Biochemist: The target is a bacterial toxin of the RelE/ParE family, from a type II toxin-antitoxin system. Its sequence is: MNLRILVSAIEDLDLGRLFYERQGEGLGAYFLNSLFSEIDSLILYAGIHRKVFGYHRLIARRFPYGVYYRVEDDEVVVVWRVLDLRRSPARIRREVEG

The starting design is an 84-residue minibinder: HKFSEFEVLLIMIEIFNKQNPEFVEAMRKVIIRMIVNNKDLSLEERAELVKSFKDKKVREEALENLKKVLSEEEYEEILKLYEE

Predicted complex (target, then binder):
């Protein structure tokens, strides 16, 4: 199983990093490593997560973030977005679908 | 820009690996996996991305992972490309 992270999801991660770093020195690095650890788990667990808005959604354990992904050709996990779940559902849907 | 997603990730790992290498282990593993196991990248493209890691230990980790997934012939070829 291969893994891709789209530029949109990488940008999402960087925005989250910046948000948490402003709240405390080192929290941005902790956020990134936690989210990348969740993303790495998809090598084993892709496909088991509930779908929302047409994408599987992994809910991160330590941060209120959703990792939105698809499995393509039964070979590649493609991470599309990594979004703050405290945003309104309508905004999240628009960003995931858009 | 074929490598834009890797460019951002390489910058991220450069910054955070210097600050706290233990806190970015998962990020490093994911980035190396994306390069090493990516069948859509040629050997030349993978070598170029591995050369882009500024930390020598990270480059060595990537090469060791390549050795595990490539044939002996492919690994010899990628070492030639890497050392150019």
């Amino acid at each position: 199983m291969n893994l891709r992270i789209l530029v949109s999801a990488i940008e999402d991660l960087d925005l989250g990093r910046l948000f948490y770093e402003r709240q405390g020195e080192g929290l941005g690095a902790y956020f990134l490593n936690s989210l990348f650890s969740e993303i790495d788990s998809l090598i084993l667990y892709a496909g088991i997560h509930r779908k929302v808005f047409g994408y599987h959604r992994l809910i991160a354990r330590r941060f209120p973030y959703g990792v939105y992904y698809r499995v393509e050709d039964d070979e590649v996990v493609v991470v599309w977005r990594v979004l703050d779940l405290r945003r309104s559902p309508a905004r999240i849907r628009r960003e995931v679908e858009g | 820009h074929k490598f834009s997603e890797f460019e951002v990730l390489l910058i991220m790992i450069e910054i955070f690996n210097k600050q706290n290498p233990e806190f970015v282990e998962a990020m490093r593993k994911v980035i190396i996996r994306m390069i090493v196991n990516n069948k859509d990248l040629s050997l030349e493209e993978r070598a170029e991305l591995v050369k882009s890691f500024k930390d020598k230990k990270v480059r060595e980790e990537a090469l060791e992972n390549l050795k595990k997934v490539l044939s002996e012939e492919e690994y010899e070829e990628i070492l030639k490309l890497y050392e150019e």

How does it sit on the target?

Structural biologist: The predictions give it no reliable placement, so we begin without contacts to reason from. All structures and binding effects here are inferred by computation, not observed in experiments. Each trial is compared with the parent sequence, meaning the best design up to that point.

Biochemist: What happens to binding if we go with R33K, in the binder's second helix?

Structural biologist: Predicted binding gets weaker. Lysine keeps the positive charge but gives up arginine's broad, hydrogen-bonding guanidinium group. Neither version has a dependable position on the target, so I can't tie the loss to a contact. Arg33 stays.

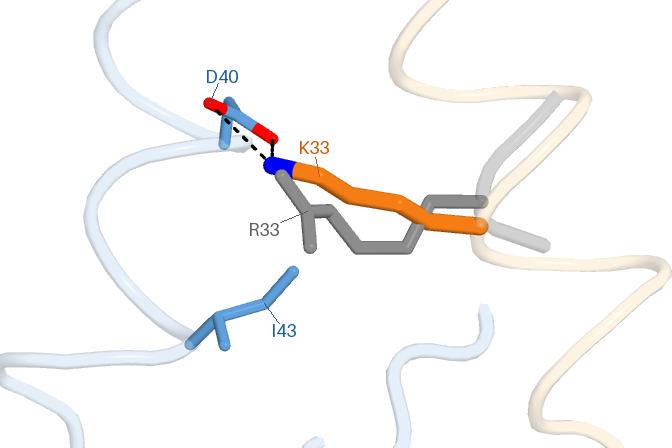
R33K near target Asp40 and Ile43, with the old side chain gray, the new one orange and the target's residues blue. The close-ups each come from a single predicted structure, whose polar contacts are dashed; the discussion ignores those that don't recur across predictions.

Biochemist: Is binding impaired by L66M, in the fourth helix?

Structural biologist: No, it's predicted to be preserved. A branched hydrophobic side chain becomes a more flexible one of similar size, and the binder's placement remains uncertain. With nothing gained, the parent sequence keeps Leu66.

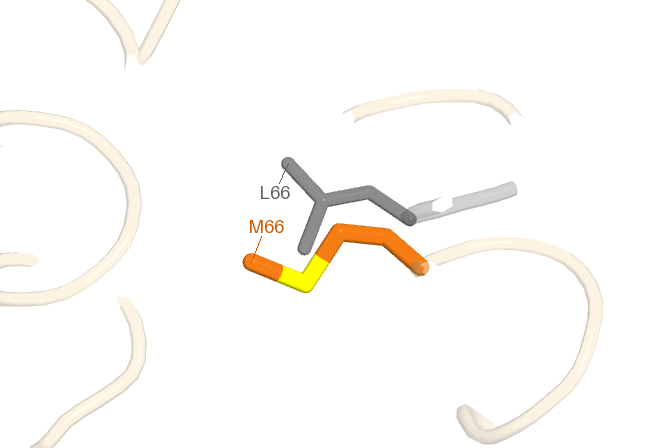
L66M, with no target residue close enough to be drawn.

Biochemist: Does E5I, in the first helix, improve binding to the target?

Structural biologist: No, it makes modelled binding worse. Isoleucine replaces a negative charge with a branched hydrocarbon. That charge may be useful, but neither complex is defined well enough to show how. The binder retains Glu5.

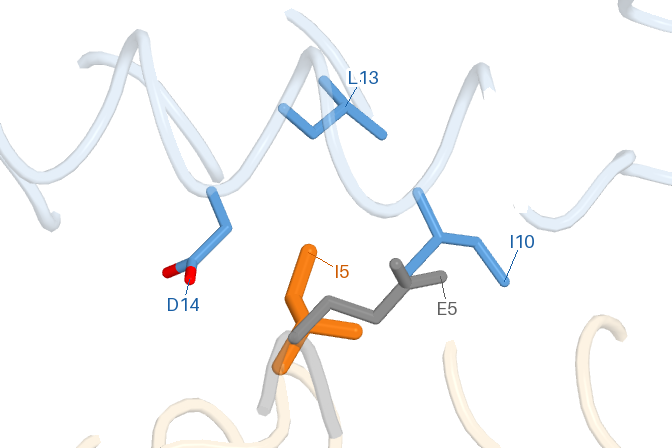
E5I, with the old binder laid onto the new pose, beside target Ile10, Leu13 and Asp14.

Biochemist: Does L9A, in the same helix, improve binding, or is it a liability?

Structural biologist: It's a predicted liability. Alanine suits a helix but offers much less nonpolar surface than leucine. Perhaps leucine's particular size and shape matter here, though there are no trustworthy contacts to confirm it. Leu9 remains.

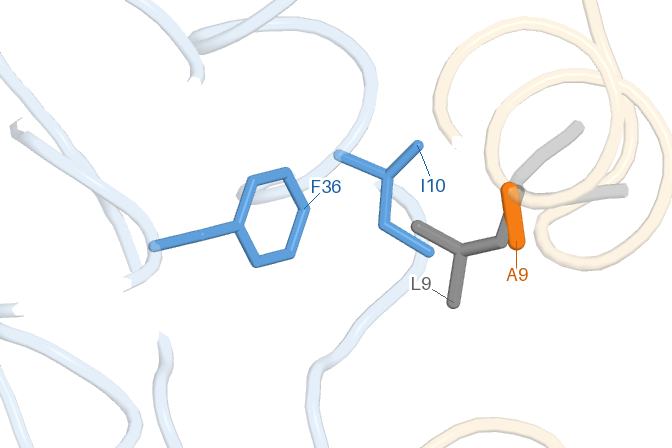
L9A, shown with target Ile10 and Phe36.

Biochemist: What verdict would you give N37E, in the second helix?

Structural biologist: Unfavourable; computed binding goes down. A neutral amide becomes a longer, negatively charged side chain. The binder's position is unresolved before and after, which leaves the cause open, and the substitution is dropped.

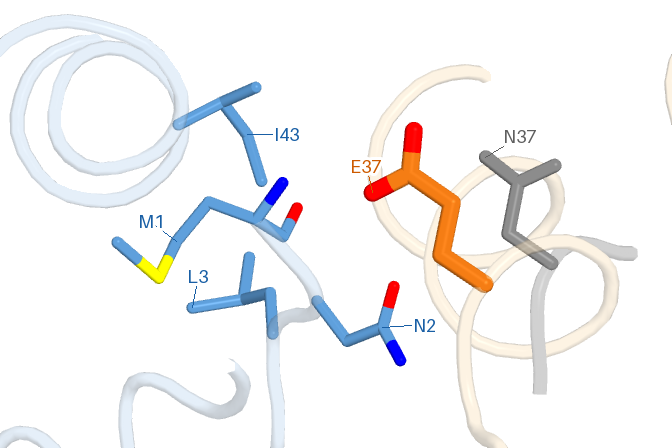
N37E, shown with target Met1, Asn2, Leu3 and Ile43.

Biochemist: What happens if we go with F16E, in the first helix?

Structural biologist: Binding is expected to weaken. Exchanging an aromatic ring for a carboxylate could disturb hydrophobic packing, within the binder or against the target, but without a credible complex that is only a guess. The binder keeps Phe16.

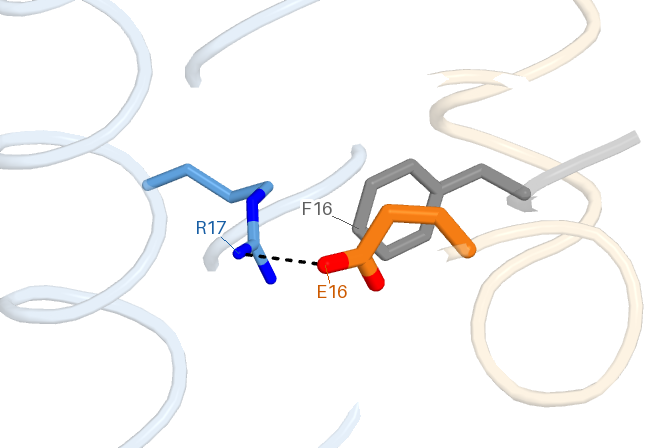
F16E, with the old binder laid onto the new pose, beside target Arg17.

Biochemist: Back at binder position 37, is binding impaired by N37H?

Structural biologist: No, it holds about level in the prediction, still with no settled placement. Histidine is polar and mostly uncharged, so it may stand in for asparagine more easily than glutamate does. Asn37 stays, and the parent sequence is still the starting design.

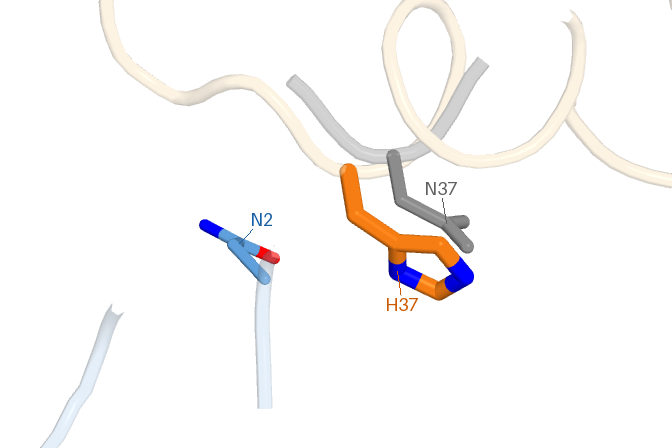
N37H, shown with target Asn2.

Biochemist: Does V8Y, in the first helix, improve binding to the target?

Structural biologist: Yes, predicted binding improves, and the binder now takes up a defined position. Whereas Val8 has no contacts I can trust, Tyr8 lies against target Ile10, Glu11 and Asp14 and hydrogen-bonds to that aspartate. This helical patch mixes nonpolar and acidic side chains, which plausibly suits a ring tipped with a hydroxyl. V8Y enters the parent sequence.

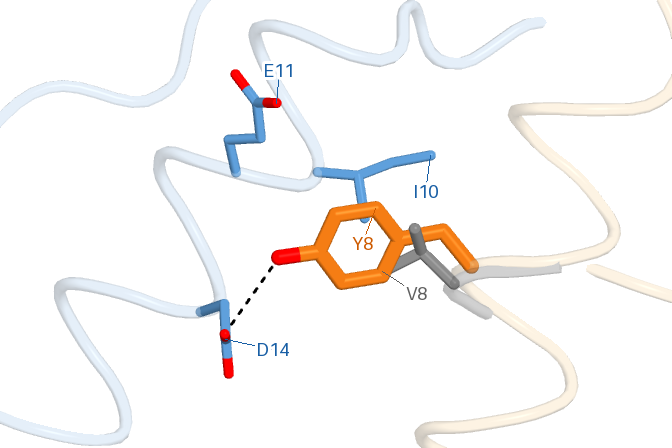
V8Y, shown with target Ile10, Glu11 and Asp14.

Biochemist: On this new background, does R33K improve binding, or is it a liability?

Structural biologist: It's a severe liability in the prediction. In the parent sequence, binder Arg33 rests against target Asp40 and Ile43 and forms a salt bridge with the aspartate. With lysine, the whole binder loses its reliable placement. Since lysine fares worse on both backgrounds, I infer that charge alone is insufficient, and that arginine's reach and flat guanidinium suit this carboxylate. Arg33 is kept.

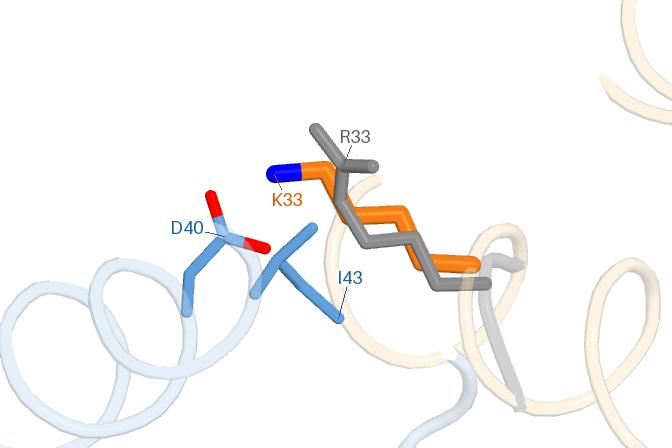
R33K, with the variant laid onto the earlier design's pose, beside target Asp40 and Ile43.

Biochemist: What verdict would you give L9Y, in the first helix?

Structural biologist: Strongly unfavourable; computed binding falls a long way. Binder Leu9 nestles against target Ile10 and Phe36, a hydrophobic patch, while the tyrosine variant can't be placed with any certainty. Taken with L9A, this suggests a requirement for fit: alanine may be too small, and tyrosine too bulky or polar. Leu9 stays.

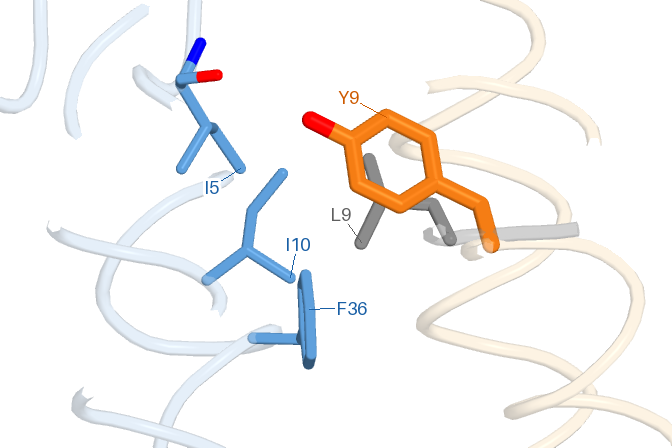
L9Y, with the variant laid onto the earlier design's pose, beside target Ile5, Ile10 and Phe36.

Biochemist: What happens to binding with E25P, at the start of the second helix?

Structural biologist: It's predicted to improve greatly. The residue's own contacts don't explain that, since glutamate and proline both just graze target Asn33. However, the binder shifts on the target. The backbone of binder Met27 gains a hydrogen bond to target Asn33, binder Met12 meets target Phe36, and binder Tyr8 reaches target Val7. In exchange, Tyr8 loses its hydrogen bond to target Asp14, binder Glu5 leaves target Leu6, and binder Leu9 leaves target Ile10.

Proline restricts the backbone and often fits well in a helix's first turn, so it may hold that turn's free amide groups toward the target asparagine. E25P is carried forward.

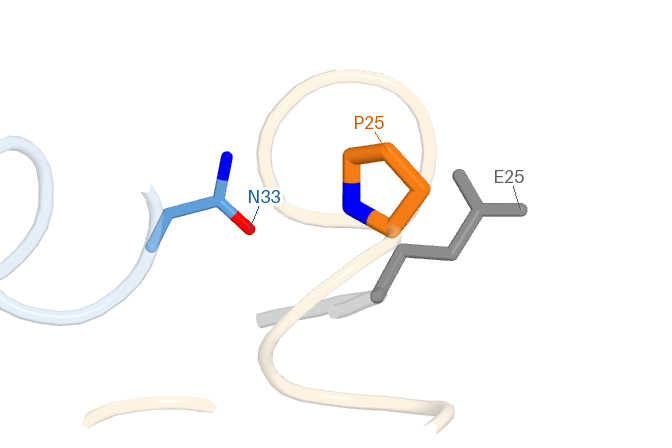
E25P, shown with target Asn33.

Biochemist: Returning to the first helix, is binding impaired by Y8S?

Structural biologist: Not at all; modelled binding is enhanced. In the shifted arrangement, binder Tyr8 contacts target Val7, Ile10, Glu11 and Asp14, with a hydrogen bond to Glu11. Serine only brushes target Ile5, Val7 and Ile10, but binder Ile11 now settles against target Val7. Removing the ring may let the helix seat better, so a side chain that helps in one arrangement can become dispensable in another. Ser8 replaces Tyr8 in the parent sequence.

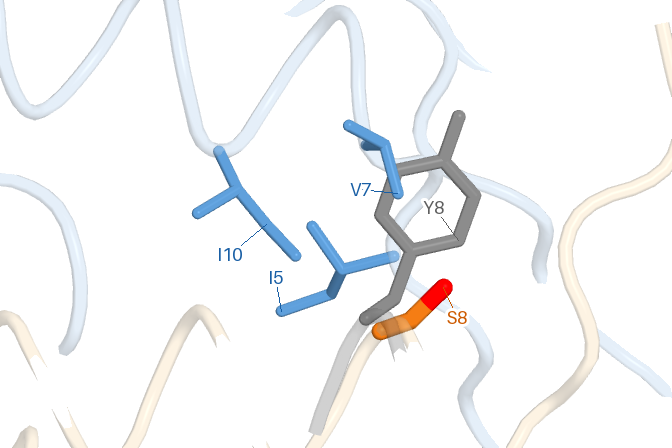
Y8S, with the old binder laid onto the new pose, beside target Ile5, Val7 and Ile10.

Biochemist: Does M27A, in the second helix, improve binding to the target?

Structural biologist: No, it's predicted to be roughly neutral. Binder Met27 touches target Leu32 and Phe36. Alanine loses the leucine contact but keeps the phenylalanine, along with the backbone hydrogen bond to target Asn33. That bond needs no long side chain, which may explain the tolerance. Met27 remains.

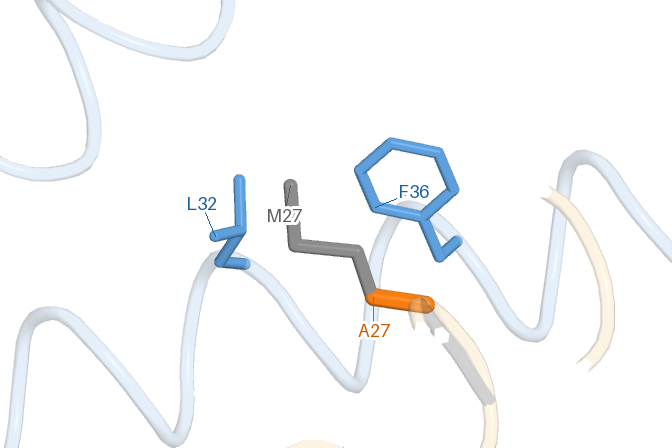
M27A, shown with target Leu32 and Phe36.

Biochemist: Does V24F, in the loop before that helix, improve binding, or is it a liability?

Structural biologist: It's a major liability for predicted binding. Binder Val24 sits against target Ala29 and Asn33; phenylalanine keeps Ala29 but trades Asn33 for Leu32. Binder Gln19 loses its own contact with that leucine. Binder Ala26 gains packing against target Asn33, and binder Lys18 is no longer near the like-charged target Arg17, yet these changes evidently don't compensate. The ring probably crowds a loop that fits with valine, and Val24 stays.

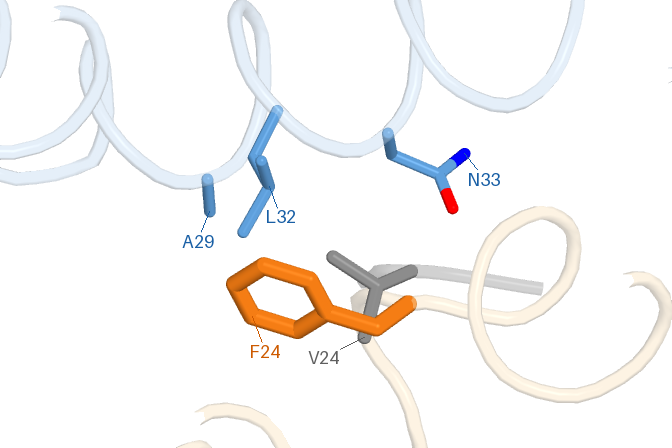
V24F, shown with target Ala29, Leu32 and Asn33.

Biochemist: What verdict would you give S8Q, in the first helix?

Structural biologist: Neutral; computed binding is about flat. Where serine makes only glancing contact, glutamine lies along target Arg4, Leu6 and Val7 and hydrogen-bonds to the arginine. The cost of ordering and desolvating a flexible polar side chain may cancel those gains, while that same flexibility may let it fit more easily than tyrosine. The binder keeps Ser8.

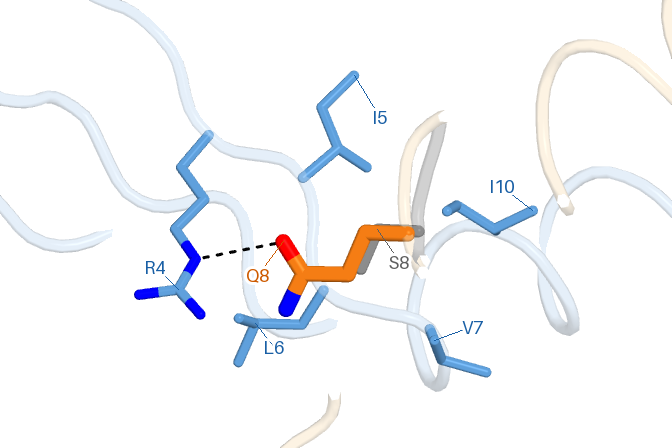
S8Q, shown with target Arg4, Ile5, Leu6, Val7 and Ile10.

Biochemist: What happens if we go with F3Y, in the binder's N-terminal loop?

Structural biologist: Nothing really; predicted binding is roughly unchanged. Either ring leans on target Val7, and the added hydroxyl finds no new partner on the target. Phe3 is retained.

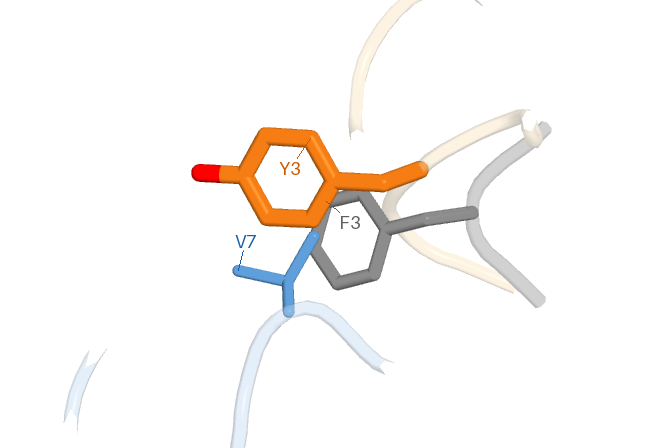
F3Y, shown with target Val7.

Biochemist: Which design comes out best overall?

Structural biologist: The one carrying V8S/E25P, with serine reached by way of tyrosine. Its predicted binding is far better than the starting design's, and its interface is modelled with confidence. Its sequence is: HKFSEFESLLIMIEIFNKQNPEFVPAMRKVIIRMIVNNKDLSLEERAELVKSFKDKKVREEALENLKKVLSEEEYEEILKLYEE

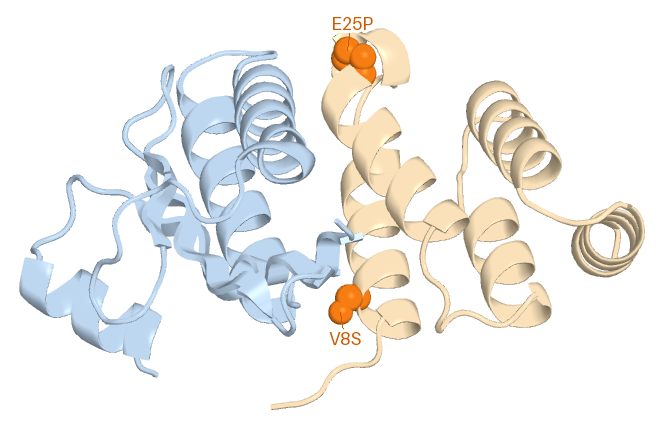
The whole final complex, with the target pale blue, the binder pale orange and the V8S/E25P side chains as orange spheres.

Biochemist: So what does this target want from a binder?

Structural biologist: The predictions favour a hydrophobic centre with polar anchors around it. Binder Met12, Met27 and Val30 gather on target Phe36, with Met12 also covering target Ile5 and Ile10. Binder Phe3 and Ile11 meet target Val7, and binder Met34 lies along the target strand from Leu3 to Ile5. Binder Lys29 and Arg33 form salt bridges with target Asp40, and binder Glu5 forms one with target Arg4. The backbones of binder Ala26 and Met27 hydrogen-bond to target Asn33. Several of these positions are never varied, so their importance rests on the modelled structure alone.

On the binder, the favoured choices are proline at 25 to open the second helix, arginine at 33, a compact valine at 24 and leucine at 9. With Pro25 present, serine suits position 8 better than tyrosine, and glutamine does about as well as serine. Position 3 accepts either aromatic ring tried, and 27 tolerates alanine.

The predictions argue most strongly against lysine at 33, tyrosine at 9 and phenylalanine at 24. They also disfavour E5I, L9A, F16E and N37E, though only as judged in a design without a reliable placement. Overall, they favour side chains that let the binder's helices seat well over ones that simply touch more of the target.